Fitting a minibinder to hypoxanthine phosphoribosyltransferase

An exposed helix that carries both charged and nonpolar side chains poses a mixed chemical problem. A binder can gain by covering the nonpolar groups, but any charge it buries along the way loses water and needs a partner. The site studied here, on hypoxanthine phosphoribosyltransferase from Bacteroidota, was of this kind: a helix bearing glutamates, methionines, an alanine and a histidine, bordered by a strand and by loops.

The target had this sequence: MEPRTVTLHDCDFDTYICEEEIIAHITMMGEQLDKDYADKNPLFLAVLNGSFMFAADLMKRISIASEISFIRLSSYKDMQSTGTVKEILGLSEEVKGRHVVVLEDIVDTGHTVHGLLQQLEAKEPASLEVATLLLKPDCLQHDLKIRYVAKSIPNDFVVGYGLDYNGLGRNLRDIYKIVS

The starting minibinder, 67 residues long, had this sequence: QKRYGNLTLREVLAFVRGQLIDAGVIKRSTRFPSDDALLAAYVKYYEENPEKLDWKNKTVYDLIKAQ

In silico complex, binder last:
Amino acid sequence: MEPRTVTLHDCDFDTYICEEEIIAHITMMGEQLDKDYADKNPLFLAVLNGSFMFAADLMKRISIASEISFIRLSSYKDMQSTGTVKEILGLSEEVKGRHVVVLEDIVDTGHTVHGLLQQLEAKEPASLEVATLLLKPDCLQHDLKIRYVAKSIPNDFVVGYGLDYNGLGRNLRDIYKIVS
Amino acid sequence: QKRYGNLTLREVLAFVRGQLIDAGVIKRSTRFPSDDALLAAYVKYYEENPEKLDWKNKTVYDLIKAQ
């Protein structure tokens, strides 16, 4: 069993959503995705680093033919500034005409995912949707349609299961909430 | 060995408990004398509040009732 309280840097965190509940939500999302994307060979586009555990567990629950790629938005920006245009163009060809599902660990304000969706839409996918492990619906600042949400949560700071505080906590099996 | 579709008993119990906490029916500190008591509380809640039965809760509710 994961500990009830963990300390990361200067903050304490209490267990909030246990691994078993997380997996229940992901399992049902996988069943929905199998149904919705049957015979479409979807491309899952996992946004690193935070989505890595979510993506791994979700893919274990996808039974249809599908593909996965990983993108790190800071690396994408660095690639543009360092002249790695060929890799960016390769991604453009990978997305065009595909049924794309973006995988995120958490959507709060929606700024990051909104910007990514605009860039991906310009690459002319056949369809484009978002699947997020966590959503903070009260924090949204954009008119976003998040089609697949594992769990909606209040506006609390959380870590674990891929989510970090200053680099730490991603490896925790449970999701923890900050103790004020 | 009870079967809950693609879910284990522990996953069902954790989901059900999370839903009752989110609905304000129980607190995080609330304890049940058995797993069956927790499942019964969940079933009772949605039988009394059928309008709140979203697709995930309907999925789990049906899996529990099929046992």
């Amino acid at each position: 069993m994961e500990p009830r309280t963990v300390t990361l840097h200067d903050c304490d965190f209490d267990t909030y959503i246990c691994e078993e509940e997380i997996i229940a939500h992901i399992t049902m999302m996988g069943e929905q995705l199998d149904k919705d994307y049957a015979d479409k060979n979807p491309l899952f586009l996992a946004v690193l680093n935070g989505s890595f555990m979510f993506a791994a567990d979700l893919m274990k629950r996808i039974s249809i033919a599908s593909e996965i790629s990983f993108i790190r938005l800071s690396s994408y920006k660095d690639m543009q500034s360092t002249g790695t245009v060929k890799e960016i163009l390769g991604l453009s060809e990978e997305v065009k005409g595909r049924h794309v599902v973006v995988l995120e660990d958490i959507v709060d304000t929606g700024h990051t995912v909104h910007g990514l969706l605009q860039q991906l839409e310009a690459k002319e996918p056949a369809s484009l949707e978002v699947a997020t492990l966590l959503l903070k619906p009260d924090c949204l600042q954009h008119d976003l349609k998040i089609r697949y949400v594992a769990k909606s949560i209040p506006n609390d700071f959380v870590v674990g299961y891929g989510l970090d505080y200053n680099g730490l906590g991603r490896n925790l099996r449970d999701i923890y909430k900050i103790v004020s | 060995q009870k079967r809950y579709g693609n879910l284990t008993l522990r996953e069902v119990l954790a989901f059900v408990r999370g839903q009752l906490i989110d609905a304000g029916v129980i607190k995080r500190s609330t304890r049940f004398p058995s797993d069956d008591a927790l499942l019964a509380a969940y079933v009772k809640y949605y039988e009394e509040n059928p309008e709140k039965l979203d697709w995930k809760n309907k999925t789990v509710y049906d899996l529990i009732k099929a046992q």

All the structures and binding outcomes described here came from computation, and none was measured. Each design was made from the best one so far, called the parent, and was compared with it.

In the starting model, binder N6 and L7, in a loop, met target E31, A24 and T27. From the binder's first helix, R10, E11 and A14 gathered around target E20, F15 lay against target A24, H25 and M28, and D22 paired with target K151. Binder R28 reached from a loop to target Y16. From the binder's third helix, W55, K56, T59 and V60 all touched target M28.

The first design carried Q19->F + D22->E + V60->L, and relative to the parent its predicted binding deteriorated sharply. Binder Q19 had only grazed target H25 and K151, D22 had formed a salt bridge with K151 while lying near the like charge of target E21, and V60 had rested on target M28. The variant could not be placed reliably on the target, so its new contacts were unknown. All three side chains had grown, which made crowding plausible, but no single substitution could be blamed. The starting design remained the parent.

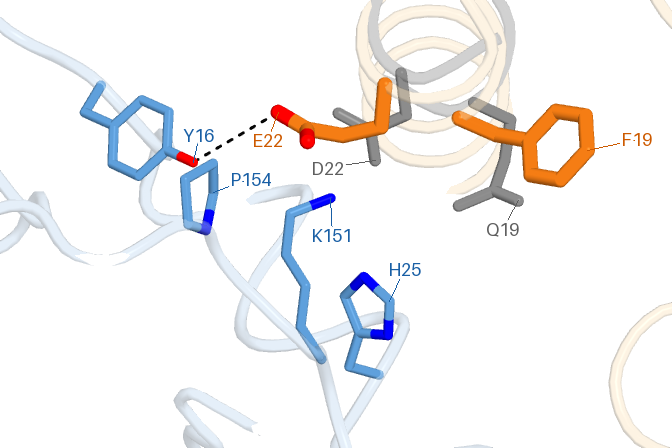
Binder substitutions D22->E and Q19->F are shown with old side chains in gray, new ones in orange, and target Y16, H25, K151 and P154 in blue. The close-ups each come from a single predicted structure, whose polar contacts are dashed; a bond that most other predictions lack is treated as absent in the text.

Relative to the parent, A14->I seemed in the model to disfavor complex formation strongly. The alanine, in the first helix, had fitted against target E20 and E21, and with isoleucine no dependable binding arrangement emerged. A methyl group lets two helices approach closely, and the larger, branched side chain probably did not fit the space between them. Alanine was retained.

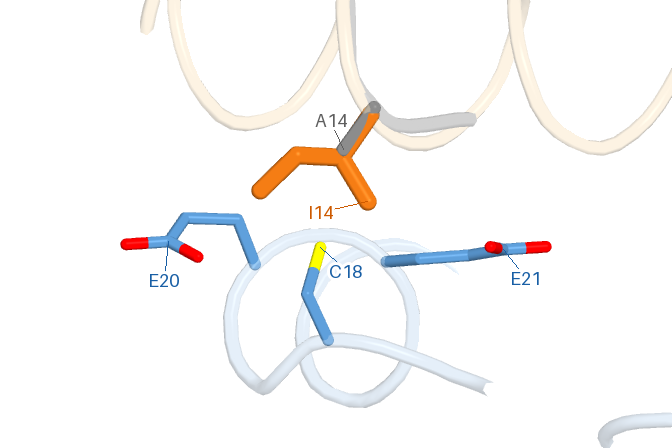
The A14->I variant is laid onto the parent's pose, beside target C18, E20 and E21.

It seemed that D62->E, when placed in the parent, was of little consequence for predicted binding. Neither acid made lasting contact with the target from this position in the third helix, and the charge was conserved. The salt bridge between binder R10 and target E20 disappeared from the model, with no evident cost. The substitution was not kept.

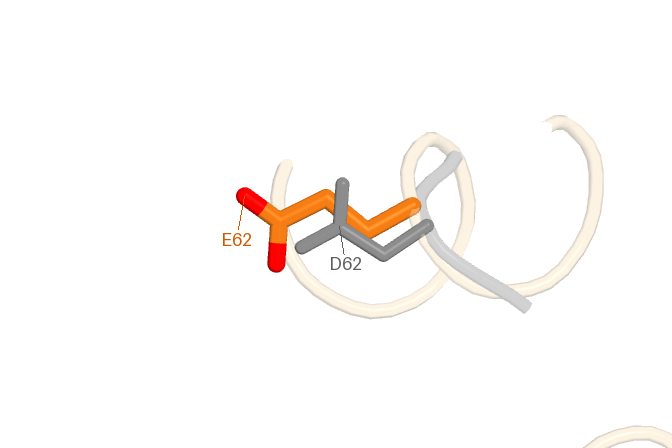
Binder D62->E is shown with no target residue near enough to be drawn.

When it came to W55->Y, modelled binding to the target got worse. The tryptophan, in the third helix, had lain against target M28 and Q32, whereas tyrosine only brushed them. Both side chains are aromatic, but the fused rings of tryptophan offer a broader face, which was probably needed to cover this stretch of the target helix. Tryptophan stayed.

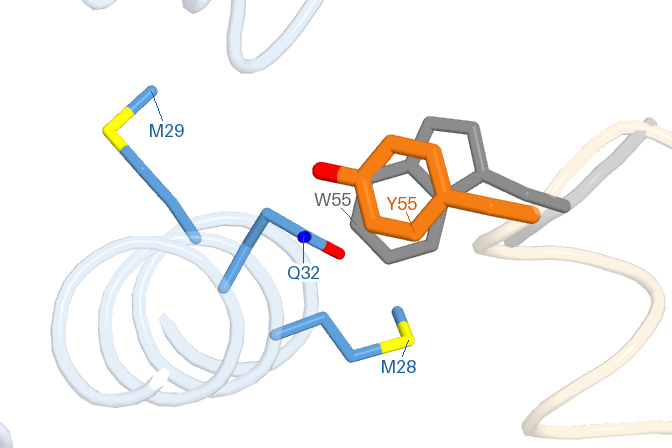
Binder W55->Y is shown with target M28, M29 and Q32.

The next design introduced E11->R, and its predicted binding deteriorated. Like the glutamate before it, the arginine lay on target E20 and I23 from the first helix. It also gained a salt bridge with E20, and binder N6 settled against target E31. However, the new positive charge came close to target R61, and that repulsion may have outweighed the gains. A charge reversal has to suit all the neighboring charges, including those beyond its obvious partner. The parent was unchanged.

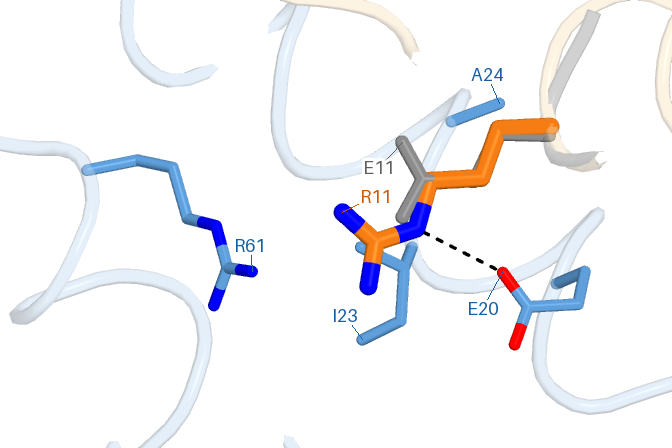
Binder E11->R is shown with target E20, I23, A24 and R61.

Compared with the parent, K56->M was predicted to favor complex formation. The lysine, in the third helix, had touched target M28 and made hydrogen bonds to target H25 and the backbone of target A150. Methionine gave up those bonds and nestled against target H25, M28 and M29. A likely explanation was that the hydrogen bonds had not repaid the cost of taking a charged amino group out of water, while a flexible, uncharged chain of similar length suited the methionine-rich surface. This design became the parent.

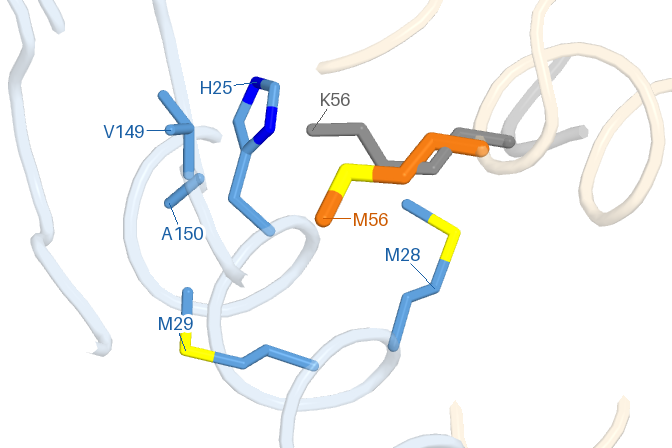
Binder K56->M is shown with target H25, M28, M29, V149 and A150.

It seemed that L20->M + A40->D + K58->Q, placed in the new parent, was favorable to computed binding. These positions lay in the first, second and third helices respectively, and none held a persistent contact with the target before or after. The contacts therefore did not explain the gain, nor could it be assigned to one member of the set. All three were carried forward.

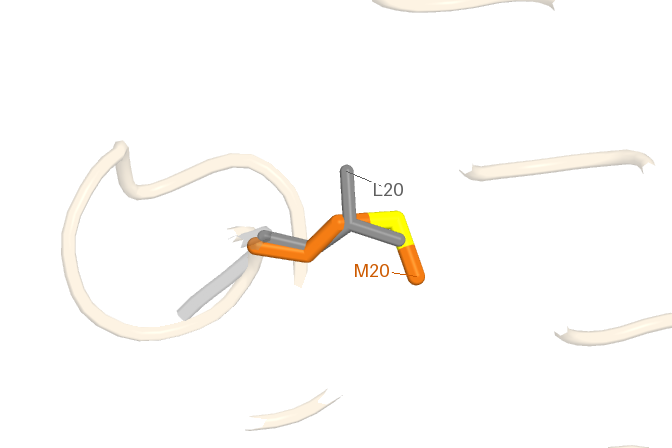
Binder L20->M is shown without target residues, as none lies close enough.

As for A14->R + F15->Y + D22->N, predicted binding got much worse. In the parent's first helix, A14 had met target E20 and E21, F15 had covered target A24, H25 and M28, and D22 had paired with target K151. The variant gave no trustworthy model of the complex. Extra bulk at position 14 would agree with the isoleucine result, but the added hydroxyl at 15 or the lost charge at 22 could also have mattered. The set was discarded.

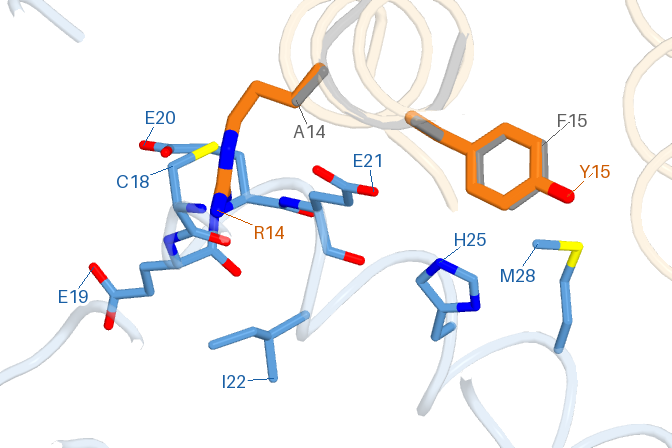
Binder F15->Y and A14->R are laid onto the parent's pose, near target residues including E20, E21, H25 and M28.

With V60->Y, modelled binding deteriorated greatly relative to the parent. The valine in the third helix had rested on target M28. Tyrosine kept that contact and added a hydrogen bond to the backbone of target A24, but binder F15 lost its contact with M28. The large ring may have intruded on space that F15 needed, so that a new bond came at the expense of a neighbor's fit. Valine was retained.

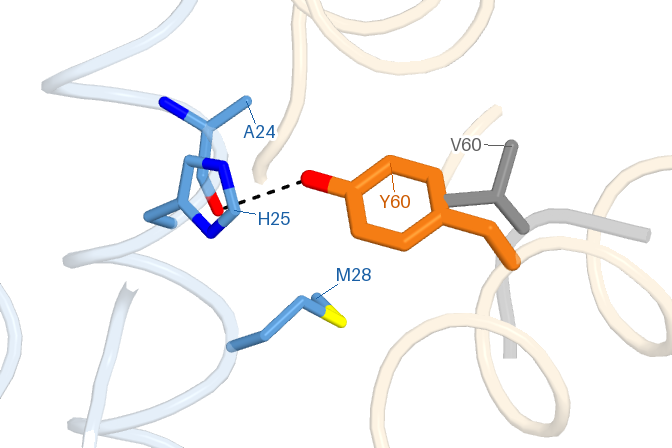
Binder V60->Y is shown with target A24, H25 and M28.

Relative to the parent, R28->K seemed to leave predicted complex formation about the same. The binder's loop arginine had leaned on target Y16 and donated a hydrogen bond to its backbone. Lysine bonded instead to the backbone of neighboring target T15. Either long, positively charged donor could apparently find a partner along this strand. The parent kept its arginine.

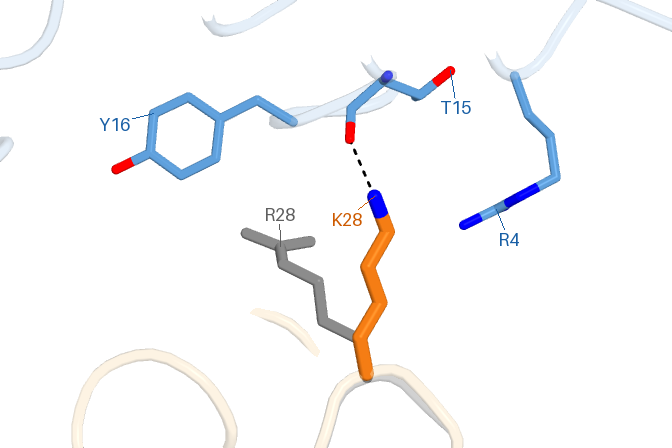
Binder R28->K is shown with target R4, T15 and Y16.

Placed in the parent, L7->A + E11->V + D22->N appeared highly unfavorable to predicted binding. Binder L7 had lain over target A24 and T27, E11 had met target E20 and I23, and D22 had supplied the salt bridge to target K151. No reliable placement was found for the variant. Reduced nonpolar coverage, a valine poorly suited to a helix and the missing charge pair were all possible causes, and this design could not separate them. It was set aside.

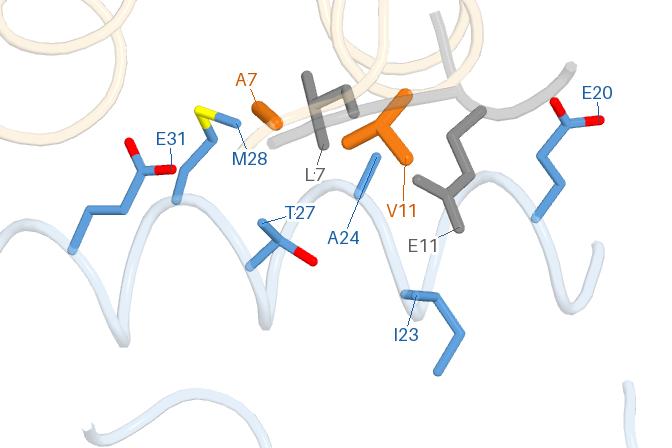
Binder E11->V and L7->A are shown with target E20, I23, A24, T27, M28 and E31.

When it came to F15->Q, computed binding got much worse. The phenylalanine had spanned target A24, H25 and M28 in the middle of the site, and with glutamine the binder had no well-defined position on the target. A flexible, polar amide was probably a poor replacement for a flat, nonpolar ring on this surface. Phenylalanine stayed.

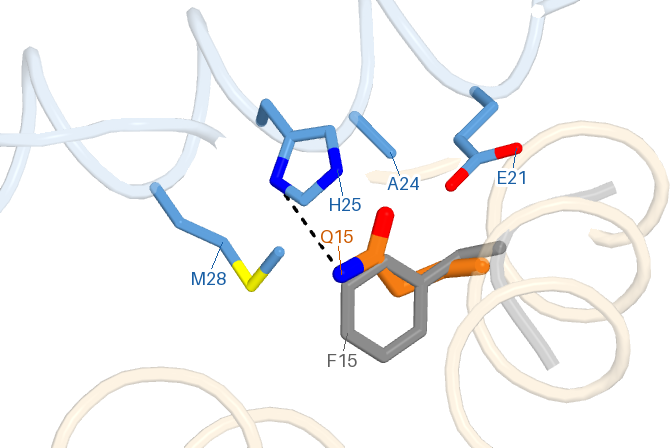
Binder F15->Q is shown with target E21, A24, H25 and M28.

Another design combined L9->E + Y42->F + P50->R, and its predicted binding improved on the parent's. Position 9 lay in the first helix and the other two in the second, and neither the old nor the new residues engaged the target consistently. An effect on the binder's own fold or overall charge distribution was conceivable, but the contacts offered no explanation. The three substitutions passed together into the new parent.

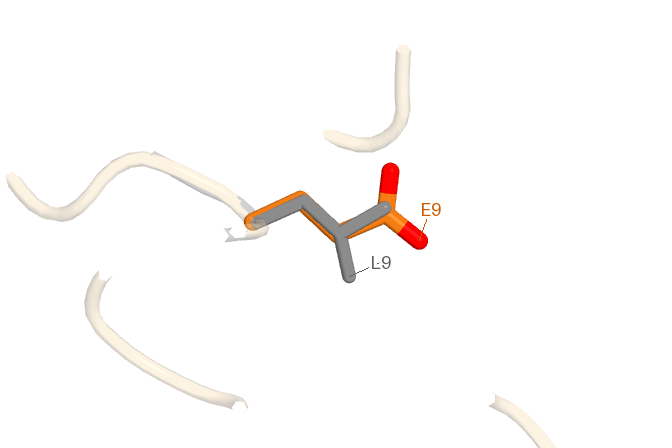
Binder L9->E is shown with no target residue within drawing range.

Relative to this parent, F15->L was predicted to disfavor complex formation strongly. Leucine still touched target A24 and H25 but no longer reached target M28. Binder R10 also ceased to pack against target E20, and binder M56 lost target M29. Together with the glutamine result, this suggested that nonpolar character alone was insufficient, and that the ring's reach and shape helped to seat the whole interface. The substitution was rejected.

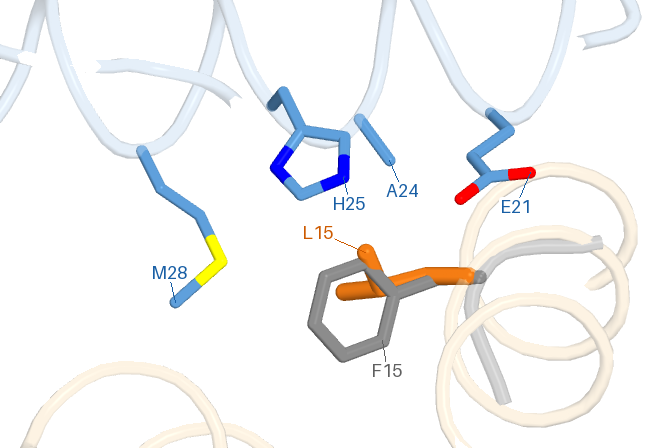
Binder F15->L is shown with target E21, A24, H25 and M28.

It seemed that V16->S made little difference to modelled binding. Although position 16 directly followed F15, neither valine nor serine kept up any contact with the target. Successive residues in a helix point about 100 degrees apart, so a tolerant position can adjoin a demanding one. The parent was unchanged.

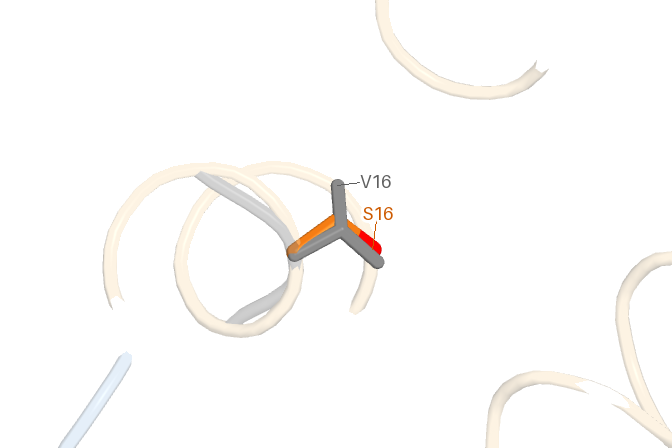
Binder V16->S is shown, with the target too distant to be drawn.

As for E11->A + R28->N + M56->W, predicted binding got far worse. Binder A11 touched target A24 in place of E20 and I23, and N28 lost the arginine's hold on target Y16. Binder M56 had fitted against target H25, M28, M29 and A150 in this parent, whereas tryptophan kept only the methionines. Contacts thus thinned in separate parts of the interface, and the share due to each substitution was unknown. None was kept.

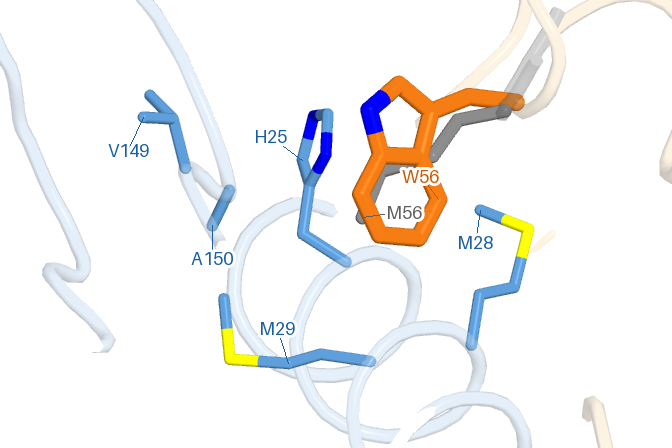
Binder M56->W is shown with target H25, M28, M29, V149 and A150.

With E51->D, computed binding persisted essentially unchanged. The substitution shortened an acidic side chain in the second helix, where neither version made sustained contact with the target. It was not adopted.

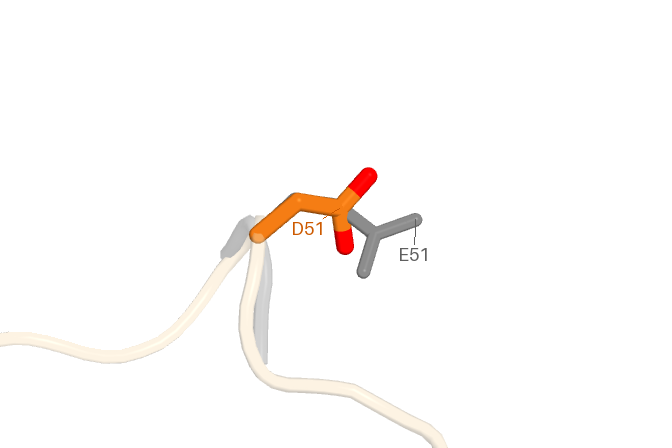
Binder E51->D is shown with no target residue close enough to appear.

The best design overall therefore carried K56->M, then L20->M + A40->D + K58->Q, then L9->E + Y42->F + P50->R. It was predicted to bind far better than the starting design, and its interface was modelled with confidence. Of its substitutions, only K56->M lay in steady contact with the target.

Its sequence was: QKRYGNLTEREVLAFVRGQMIDAGVIKRSTRFPSDDALLDAFVKYYEENREKLDWMNQTVYDLIKAQ

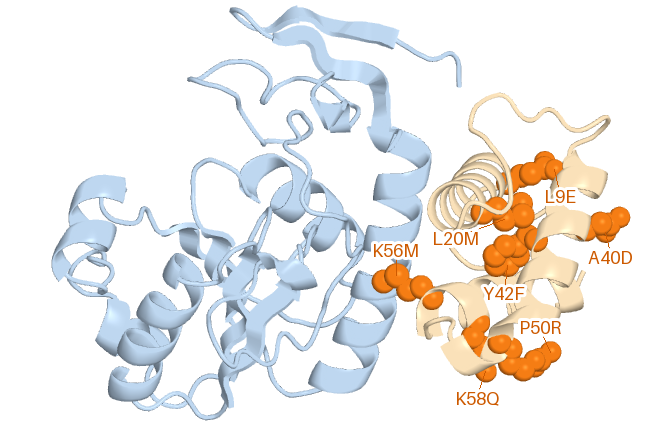
The final complex is shown with the target in pale blue, the binder in pale orange, and side chains that differ from the start as orange spheres.

The predictions favored a binder that surrounded target M28 and its neighbors with closely fitted, largely nonpolar side chains. That meant phenylalanine at binder position 15, tryptophan at 55, methionine at 56 and a compact valine at 60, supported by L7 and T59. They also favored a small alanine at 14, facing target E20 and E21. Around this center, the best model kept binder N6 bonded to target E31, R10 paired with target E20, E11 against target E20 and I23, and D22 paired with target K151, although of these only E11 was varied alone. At binder position 28, either arginine or lysine served to reach the backbone of the target strand.

The changes to avoid, according to the predictions, were replacing the ring at 15 with an aliphatic or polar chain, shrinking the ring system at 55, adding bulk at 14 or 60, and placing a positive charge at 11 or 56. On this target, the models favored well-fitted nonpolar contact over an extra hydrogen bond or salt bridge gained at a cost to its surroundings.